The target is an aspartyl-phosphate phosphatase Spo0E family protein from Cyanophyceae. Its binding site is mostly helical, with nonpolar side chains lying among polar and charged ones.

Target sequence: MMRICEIVQQTLKTGYLSIESENQLRLLLQTTKYQLEDLKAFMQLQQSAMTGAVIQESRELRHCVKH

The binder is a 126-residue nanobody, which starts as: QVQLQESGGGLVQAGGSLRLSCAASGRTSDILNIGWYRQAPGKEREFVATIFSNGPTYYADSVKGRFTISRDNAKNTVYLQMNSLKPEDTAVYYCAALVVSSSGIIIDINGEYGYWGQGTQVTVSS

Computed backbone of the complex, before any changes:
Amino acid sequence: MMRICEIVQQTLKTGYLSIESENQLRLLLQTTKYQLEDLKAFMQLQQSAMTGAVIQESRELRHCVKH
Amino acid sequence: QVQLQESGGGLVQAGGSLRLSCAASGRTSDILNIGWYRQAPGKEREFVATIFSNGPTYYADSVKGRFTISRDNAKNTVYLQMNSLKPEDTAVYYCAALVVSSSGIIIDINGEYGYWGQGTQVTVSS
């Protein structure tokens, strides 16, 4: 299973957070003894999603279902 | 379920200080972090500071050195000490909790997912 920081770096590179990657992050956040690097990376991803630099698949699908 | 209640907002002159509180209740054992976000009129909600359940803290560059986030585990309360306040800090401040037990979206941009407080107004006059 990839580390949180590795998933984040791949996501930042592609600009796209898939549902699969989001689920992997959720599992890792629940089960992994994460390091400071991992937490910093997670906060970078959150900030990138908030600015629109990263597109979040789950959010995009939610918008389509809304209408 | 987690409920969050902010308090401590108000009107303060530039250079002044305020301390915000975010009291968490409900199923708090699943909380990964509790953080503060703010939204000024006409702007998107932005990250301010967060504290993780295992201790680490993170700050937005615009508040580093002026704001300190801390936690009282006995009270399930997170504090944001805001010093050297500037008019640019004027906003509604929200606390939000990320929980790991949710099957939904884990990055919440507009408060559609996760647990958010109702917000407390901070106004800094020049």
């Amino acid at each position: 299973m990839m580390r949180i920081c590795e998933i984040v770096q791949q996501t930042l590179k592609t600009g796209y957070l898939s549902i699969e990657s989001e689920n992997q992050l959720r599992l890792l956040l629940q089960t992994t003894k994460y390091q400071l690097e991992d937490l910093k990376a997670f906060m970078q991803l959150q900030q990138s999603a908030m600015t629109g630099a990263v597109i979040q698949e789950s959010r995009e699908l939610r918008h389509c279902v809304k209408h | 379920q987690v409920q969050l209640q902010e308090s401590g907002g108000g009107l303060v002159q530039a250079g002044g200080s305020l301390r915000l509180s975010c009291a968490a209740s409900g199923r708090t054992s699943d909380i990964l972090n509790i953080g503060w976000y703010r939204q000024a009129p006409g702007k998107e909600r932005e990250f301010v500071a967060t504290i993780f359940s295992n201790g680490p803290t993170y700050y937005a560059d615009s508040v580093k050195g002026r704001f300190t986030i801390s936690r009282d585990n006995a009270k399930n309360t997170v504090y944001l000490q805001m010093n050297s306040l500037k008019p640019e800090d004027t906003a509604v401040y929200y606390c939000a909790a990320l929980v790991v037990s949710s099957s939904g979206i884990i990055i919440d941009i507009n408060g559609e997912y996760g647990y958010w407080g109702q917000g407390t107004q901070v106004t800094v006059s020049s």

Initially, the binder's Phe52 and Tyr58, in the CDR2 loop, rest against target Met43 and its neighbours. The long CDR3 loop reaches from target Arg26 across Phe42 to Arg59 and Arg62. All structures and outcomes here are computed, not measured, and real binding may differ. Each trial alters the template, meaning the best binder so far.

In trial 1, Ser101Gly and Ser102Gly render the modelled binder no more or less sticky toward the target. Position 102 loses its backbone hydrogen bond to target Arg26, while binder Ile105 gains contact with target Ser58, perhaps in compensation. The template is unchanged.

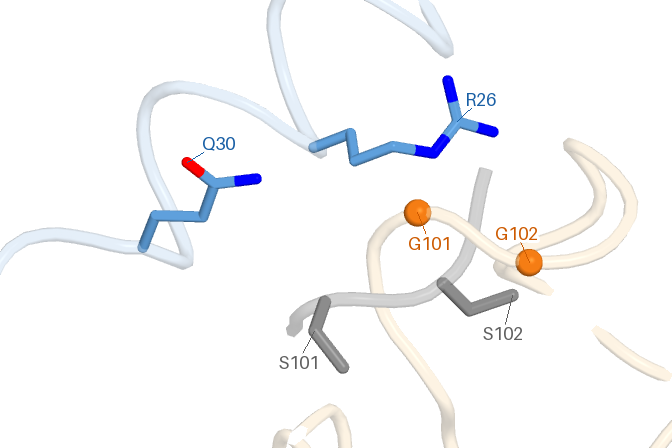
Ser101Gly and Ser102Gly near target Arg26 and Gln30, with old side chains gray, new ones orange and target residues blue. Here and below, any dashes link polar atoms that lie close in one sampled model; the text follows the consensus of the predictions, so the two can differ.

In trial 2, the binder bearing Phe52Thr, Ser103Glu and Asn110Val is predicted to underperform the template and is set aside. Of the replaced residues, only Phe52 makes substantial contact, with target Leu39 and Met43. Threonine may cover this nonpolar patch poorly, but the variant cannot be placed reliably on the target.

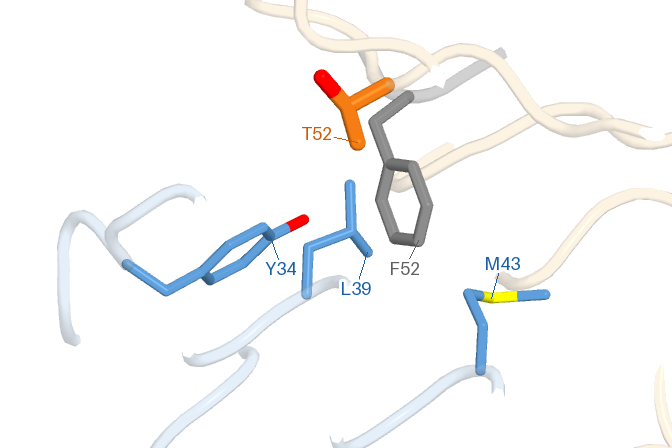
Phe52Thr beside target Tyr34, Leu39 and Met43.

With Phe52Leu and Ile109Leu in trial 3, predicted binding worsens, so the template stands. Its Ile109 lies against target Ala49, Met50 and Arg59. Both substitutions stay hydrophobic, which suggests that shape matters, although no dependable structure shows how.

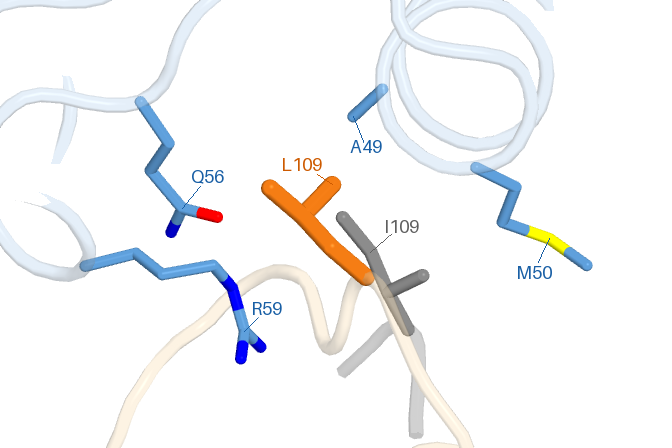
Ile109Leu among target Ala49, Met50, Gln56 and Arg59.

The Leu32Ser, Tyr58Ala and Val100Tyr variant of trial 4 is computed to be an impaired binder and is dropped. Leu32 and Val100 originally meet target Leu29, while Tyr58 spans target Leu36, Lys40 and Met43. Shrinking two side chains and enlarging another could leave both gaps and crowding, but the new contacts are uncertain.

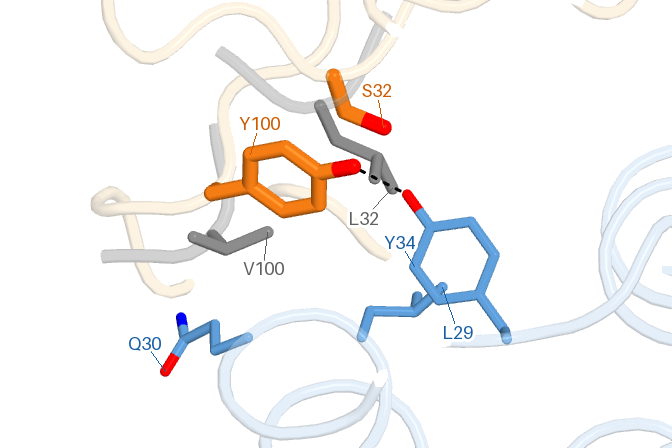
Val100Tyr and Leu32Ser near target Leu29, Gln30 and Tyr34.

For Phe52Leu, Ser103Glu and Ile105His in trial 5, the predicted outcome is a loss of affinity, and none is kept. No trustworthy binding geometry emerges. The template's Ser103 and Ile105 only graze the target, so suspicion again falls on removing the Phe52 ring.

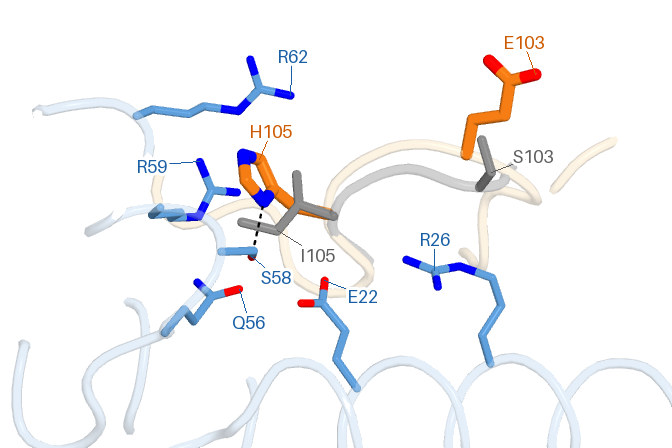
Ile105His and Ser103Glu near target Glu22, Arg26, Ser58 and Arg62.

In trial 6, Phe52Tyr and Tyr58Trp render the modelled binder less sticky, and both are discarded. The original rings share target Met43. An added hydroxyl or a larger ring may fit poorly there, though the complex is too uncertain to tell.

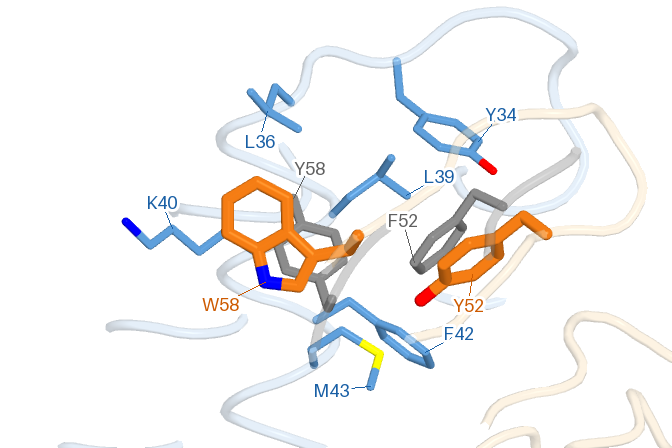
Phe52Tyr and Tyr58Trp around target Leu36, Leu39, Lys40 and Met43.

In trial 7, the binder bearing Asn54Thr and Ile107Leu is predicted to outperform the template, and replaces it. Thr54 hydrogen-bonds to target Tyr34, which asparagine only brushes. Leu107 retains contact with target Phe42, Leu45 and Gln46, adding Ala49 and a backbone hydrogen bond to Gln56. Either the new hydroxyl or the shifted side-chain branch could be responsible.

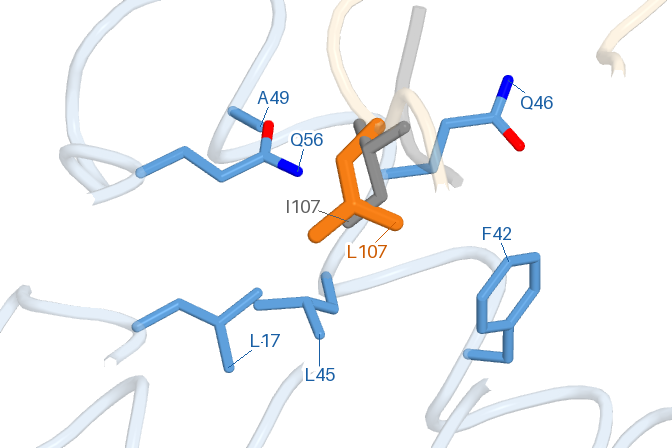
Ile107Leu among target Phe42, Leu45, Gln46, Ala49 and Gln56.

With Ile105Leu and Leu107Ile in trial 8, predicted binding worsens, and the template stays. Leu105 reaches target Ser58 and Arg62, and its backbone bonds to target Glu22. Position 107, however, gives up target Gln46, Ala49 and the hydrogen bond to Gln56, losses that may outweigh those gains.

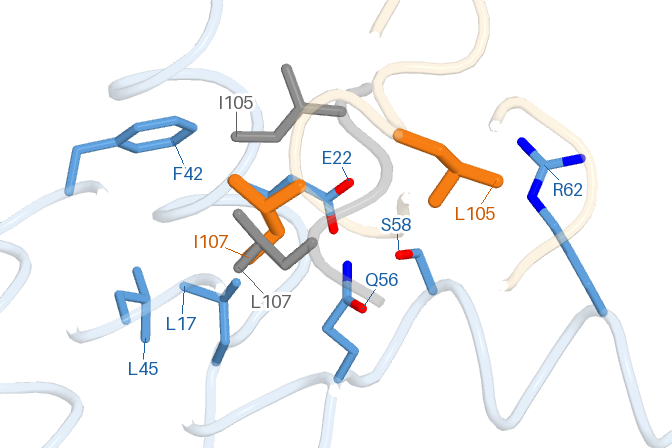
Leu107Ile and Ile105Leu near target Glu22, Phe42, Leu45 and Arg62.

The Phe52Asp and Leu107Ile variant of trial 9 is expected to be a weaker binder and is not retained. Asp52 hydrogen-bonds to target Tyr34 but abandons Leu39, Phe42 and Met43, and position 107 again loses its backbone bond. A small charged group is probably a poor exchange for a ring on this greasy surface.

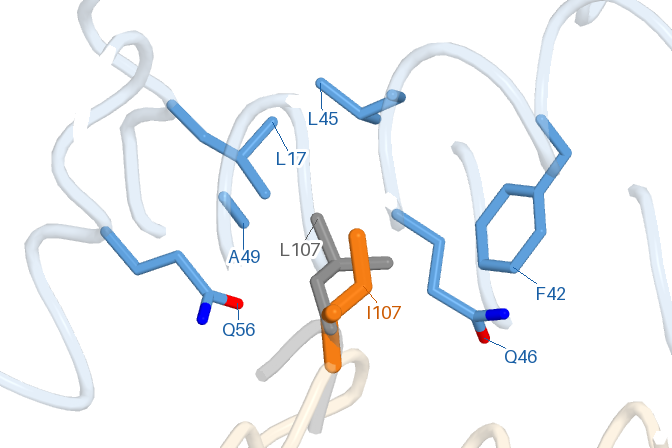
Leu107Ile beside target Phe42, Leu45, Gln46 and Gln56.

For Asn33Thr, Ser101His and Ser103Leu in trial 10, the prediction is essentially unchanged affinity, leaving the template in place. His101 makes a backbone hydrogen bond to target Arg26, while binder Tyr37 loses its bond to target Gln46. Such changes may cancel, and Thr33 and Leu103 hardly engage the target.

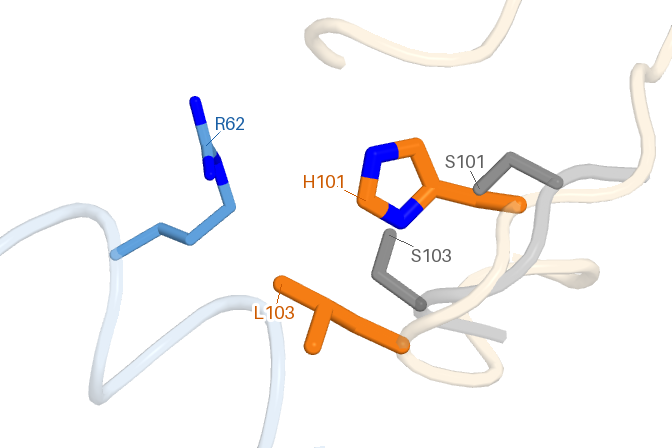
Ser103Leu and Ser101His with target Arg62.

In trial 11, Tyr58Gln, Ser103Gln and Gly111Gln render the modelled binder less sticky, and none is adopted. Glutamine lacks the broad face that Tyr58 presents to target Lys40 and Met43. This is a plausible cause, since the other two positions are peripheral, but the variant has no reliable placement.

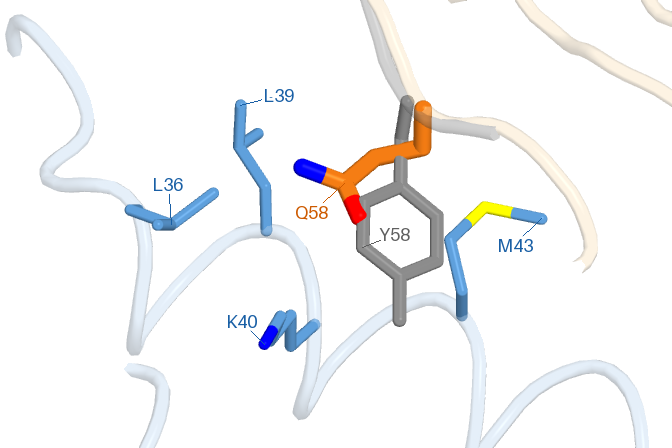
Tyr58Gln near target Leu36, Leu39, Lys40 and Met43.

In trial 12, the binder bearing Thr54Asn, Ile105Gly and Leu107Ile is predicted to perform like the template, which is retained. The hydrogen bonds acquired in trial 7 disappear, yet Asn54 still leans on target Tyr34, and Ile107 reaches target Leu17 and Ala49. Any cost of isoleucine at 107 thus seems to depend on its neighbours.

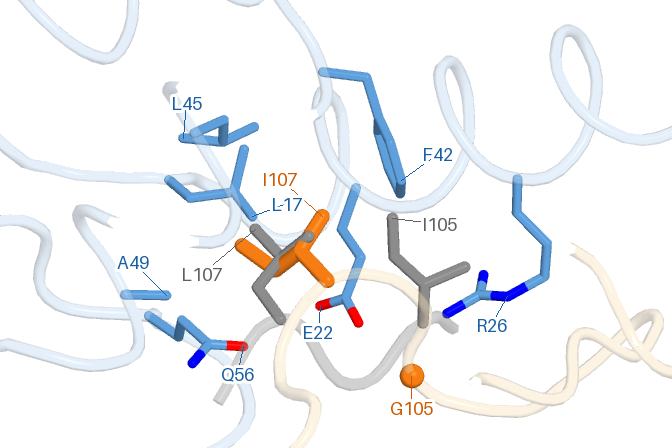
Leu107Ile and Ile105Gly near target Leu17, Glu22, Phe42 and Ala49.

With Val100Leu and Ile105Leu in trial 13, predicted binding improves, giving a new template. The longer Leu100 moves from target Arg26 to Leu29 and Gln30. Leu105 settles against target Ser58, Arg59 and Arg62, where the arginines' carbon chains can offer nonpolar surface. Unlike trial 8, this variant keeps binder Leu107, but the two new leucines cannot be credited separately.

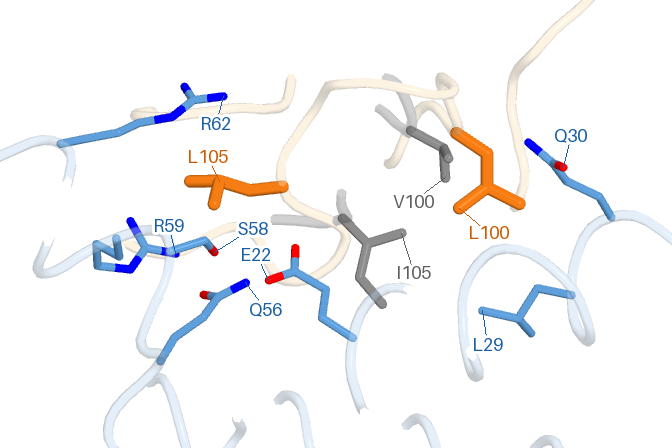
Ile105Leu and Val100Leu near target Leu29, Gln30, Ser58, Arg59 and Arg62.

The Phe52Ile and Gly104Tyr variant of trial 14 is computed to be a severely impaired binder and is rejected. Ile52 keeps target Leu39 but loses Phe42 and Met43. Tyr104 trades a backbone bond to target Arg26 for packing and hydrogen bonding with Arg62, while binder Leu107 leaves target Phe42 and Leu45. Earlier trials make the missing Phe52 ring the likelier cause.

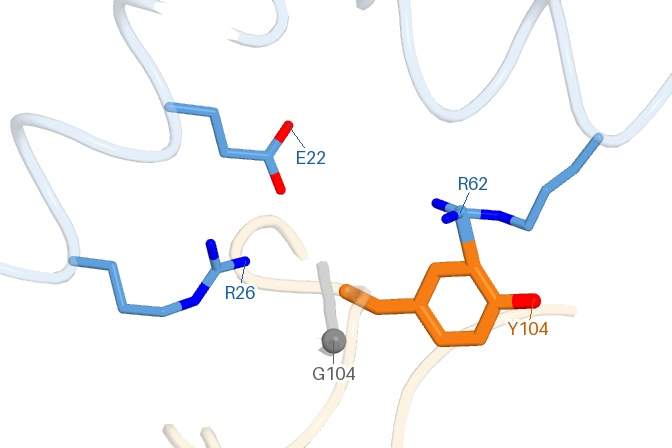
Gly104Tyr with target Glu22, Arg26 and Arg62.

For Tyr58Phe and Ser103Pro in trial 15, the predicted outcome is a gain of affinity, and both enter the template. Without its hydroxyl, the ring at 58 adds target Leu36 and Leu39 to its contacts, consistent with a nonpolar preference. Pro103 scarcely meets the target but may stiffen the loop. Nearby, binder Leu105 gains target Leu25 and Leu29, while binder Leu107 loses target Phe42 and Leu45.

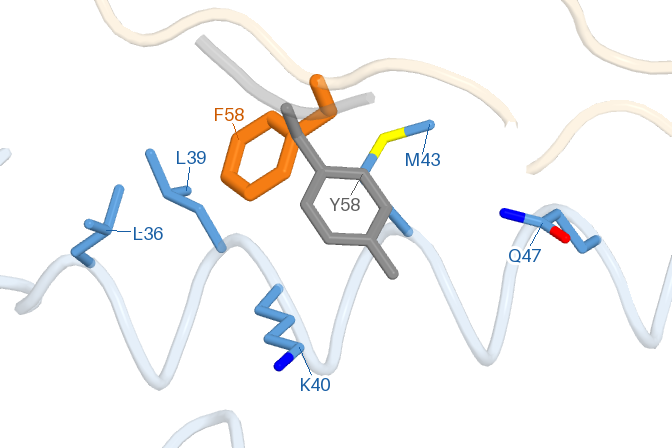
Tyr58Phe beside target Leu36, Leu39, Lys40 and Met43.

In trial 16, Asn33Tyr, Gly104Tyr and Tyr113Asp render the modelled binder stickier, and all are carried forward. Where Asn33 only skims target Phe42, Tyr33 covers Phe42 and Met43 and hydrogen-bonds to Gln46. Tyr104 exchanges a backbone bond to target Glu22 for packing along Ser58, Arg59 and Arg62, with a hydrogen bond to the last. It occupies surface vacated by binder Tyr113, whose replacement forms a salt bridge with target Arg59, so these substitutions may cooperate.

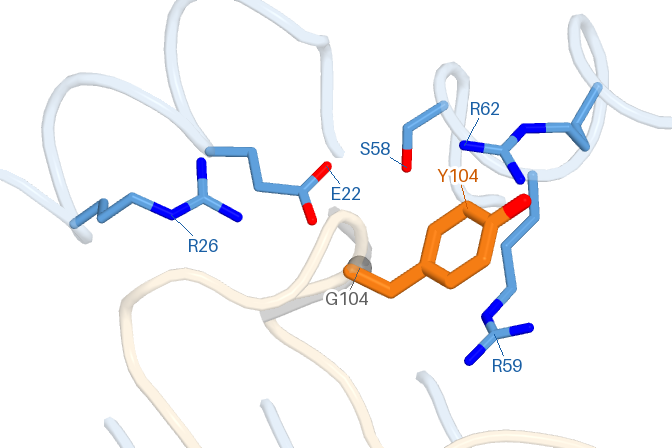
Gly104Tyr near target Glu22, Ser58, Arg59 and Arg62.

In trial 17, the binder bearing Leu100Gln and Tyr104Met is predicted to fall far below the template and is discarded. Polar Gln100 keeps the backbone bond to target Arg26 but loses Leu29. Met104 touches the same target residues as tyrosine but lacks its hydrogen bond to Arg62. Either loss could contribute.

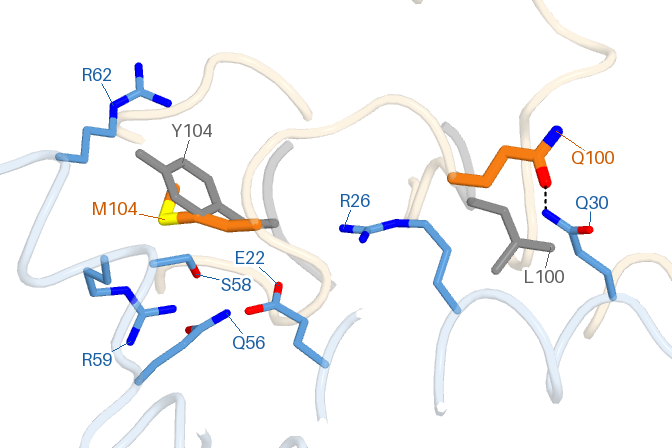
Tyr104Met and Leu100Gln near target Arg26, Gln30, Arg59 and Arg62.

The best design overall comes from trial 16 and is predicted to bind far better than the start, with a confidently modelled interface. It carries Asn33Tyr, Asn54Thr, Tyr58Phe, Val100Leu, Ser103Pro, Gly104Tyr, Ile105Leu, Ile107Leu and Tyr113Asp.

Final sequence: QVQLQESGGGLVQAGGSLRLSCAASGRTSDILYIGWYRQAPGKEREFVATIFSTGPTFYADSVKGRFTISRDNAKNTVYLQMNSLKPEDTAVYYCAALVLSSPYLILDINGEDGYWGQGTQVTVSS

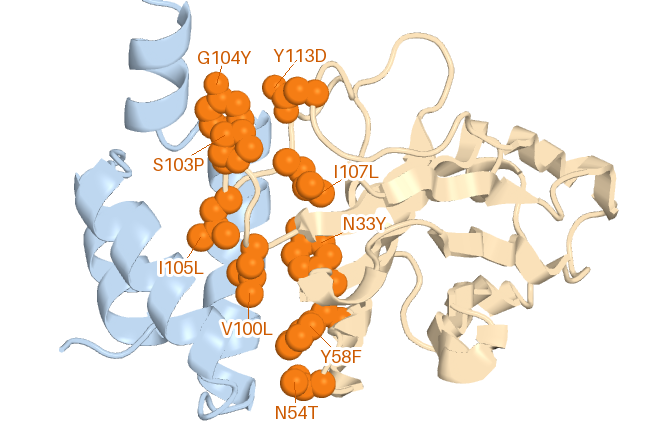
The final complex, with the target pale blue, the binder pale orange and substituted side chains as orange spheres.

The predictions favor a binder that covers target Leu39, Phe42 and Met43 with aromatic rings: phenylalanine at 52 and 58 and tyrosine at 33. They favor leucine at binder positions 100 and 105 around target Leu29, and aliphatic side chains at 106, 107 and 109 around target Met50. Polar partners complete the interface, with binder Thr54 meeting target Tyr34, and binder Tyr104 and Asp113 meeting target Arg62 and Arg59, respectively.

The clearest thing to avoid is replacing binder Phe52, since every variant that does so has worse predicted binding. Alanine, glutamine or tryptophan at binder position 58, tyrosine or glutamine at 100, and methionine at 104 also accompany predicted losses. Because every trial combines substitutions, these preferences are best supported in the combinations tried.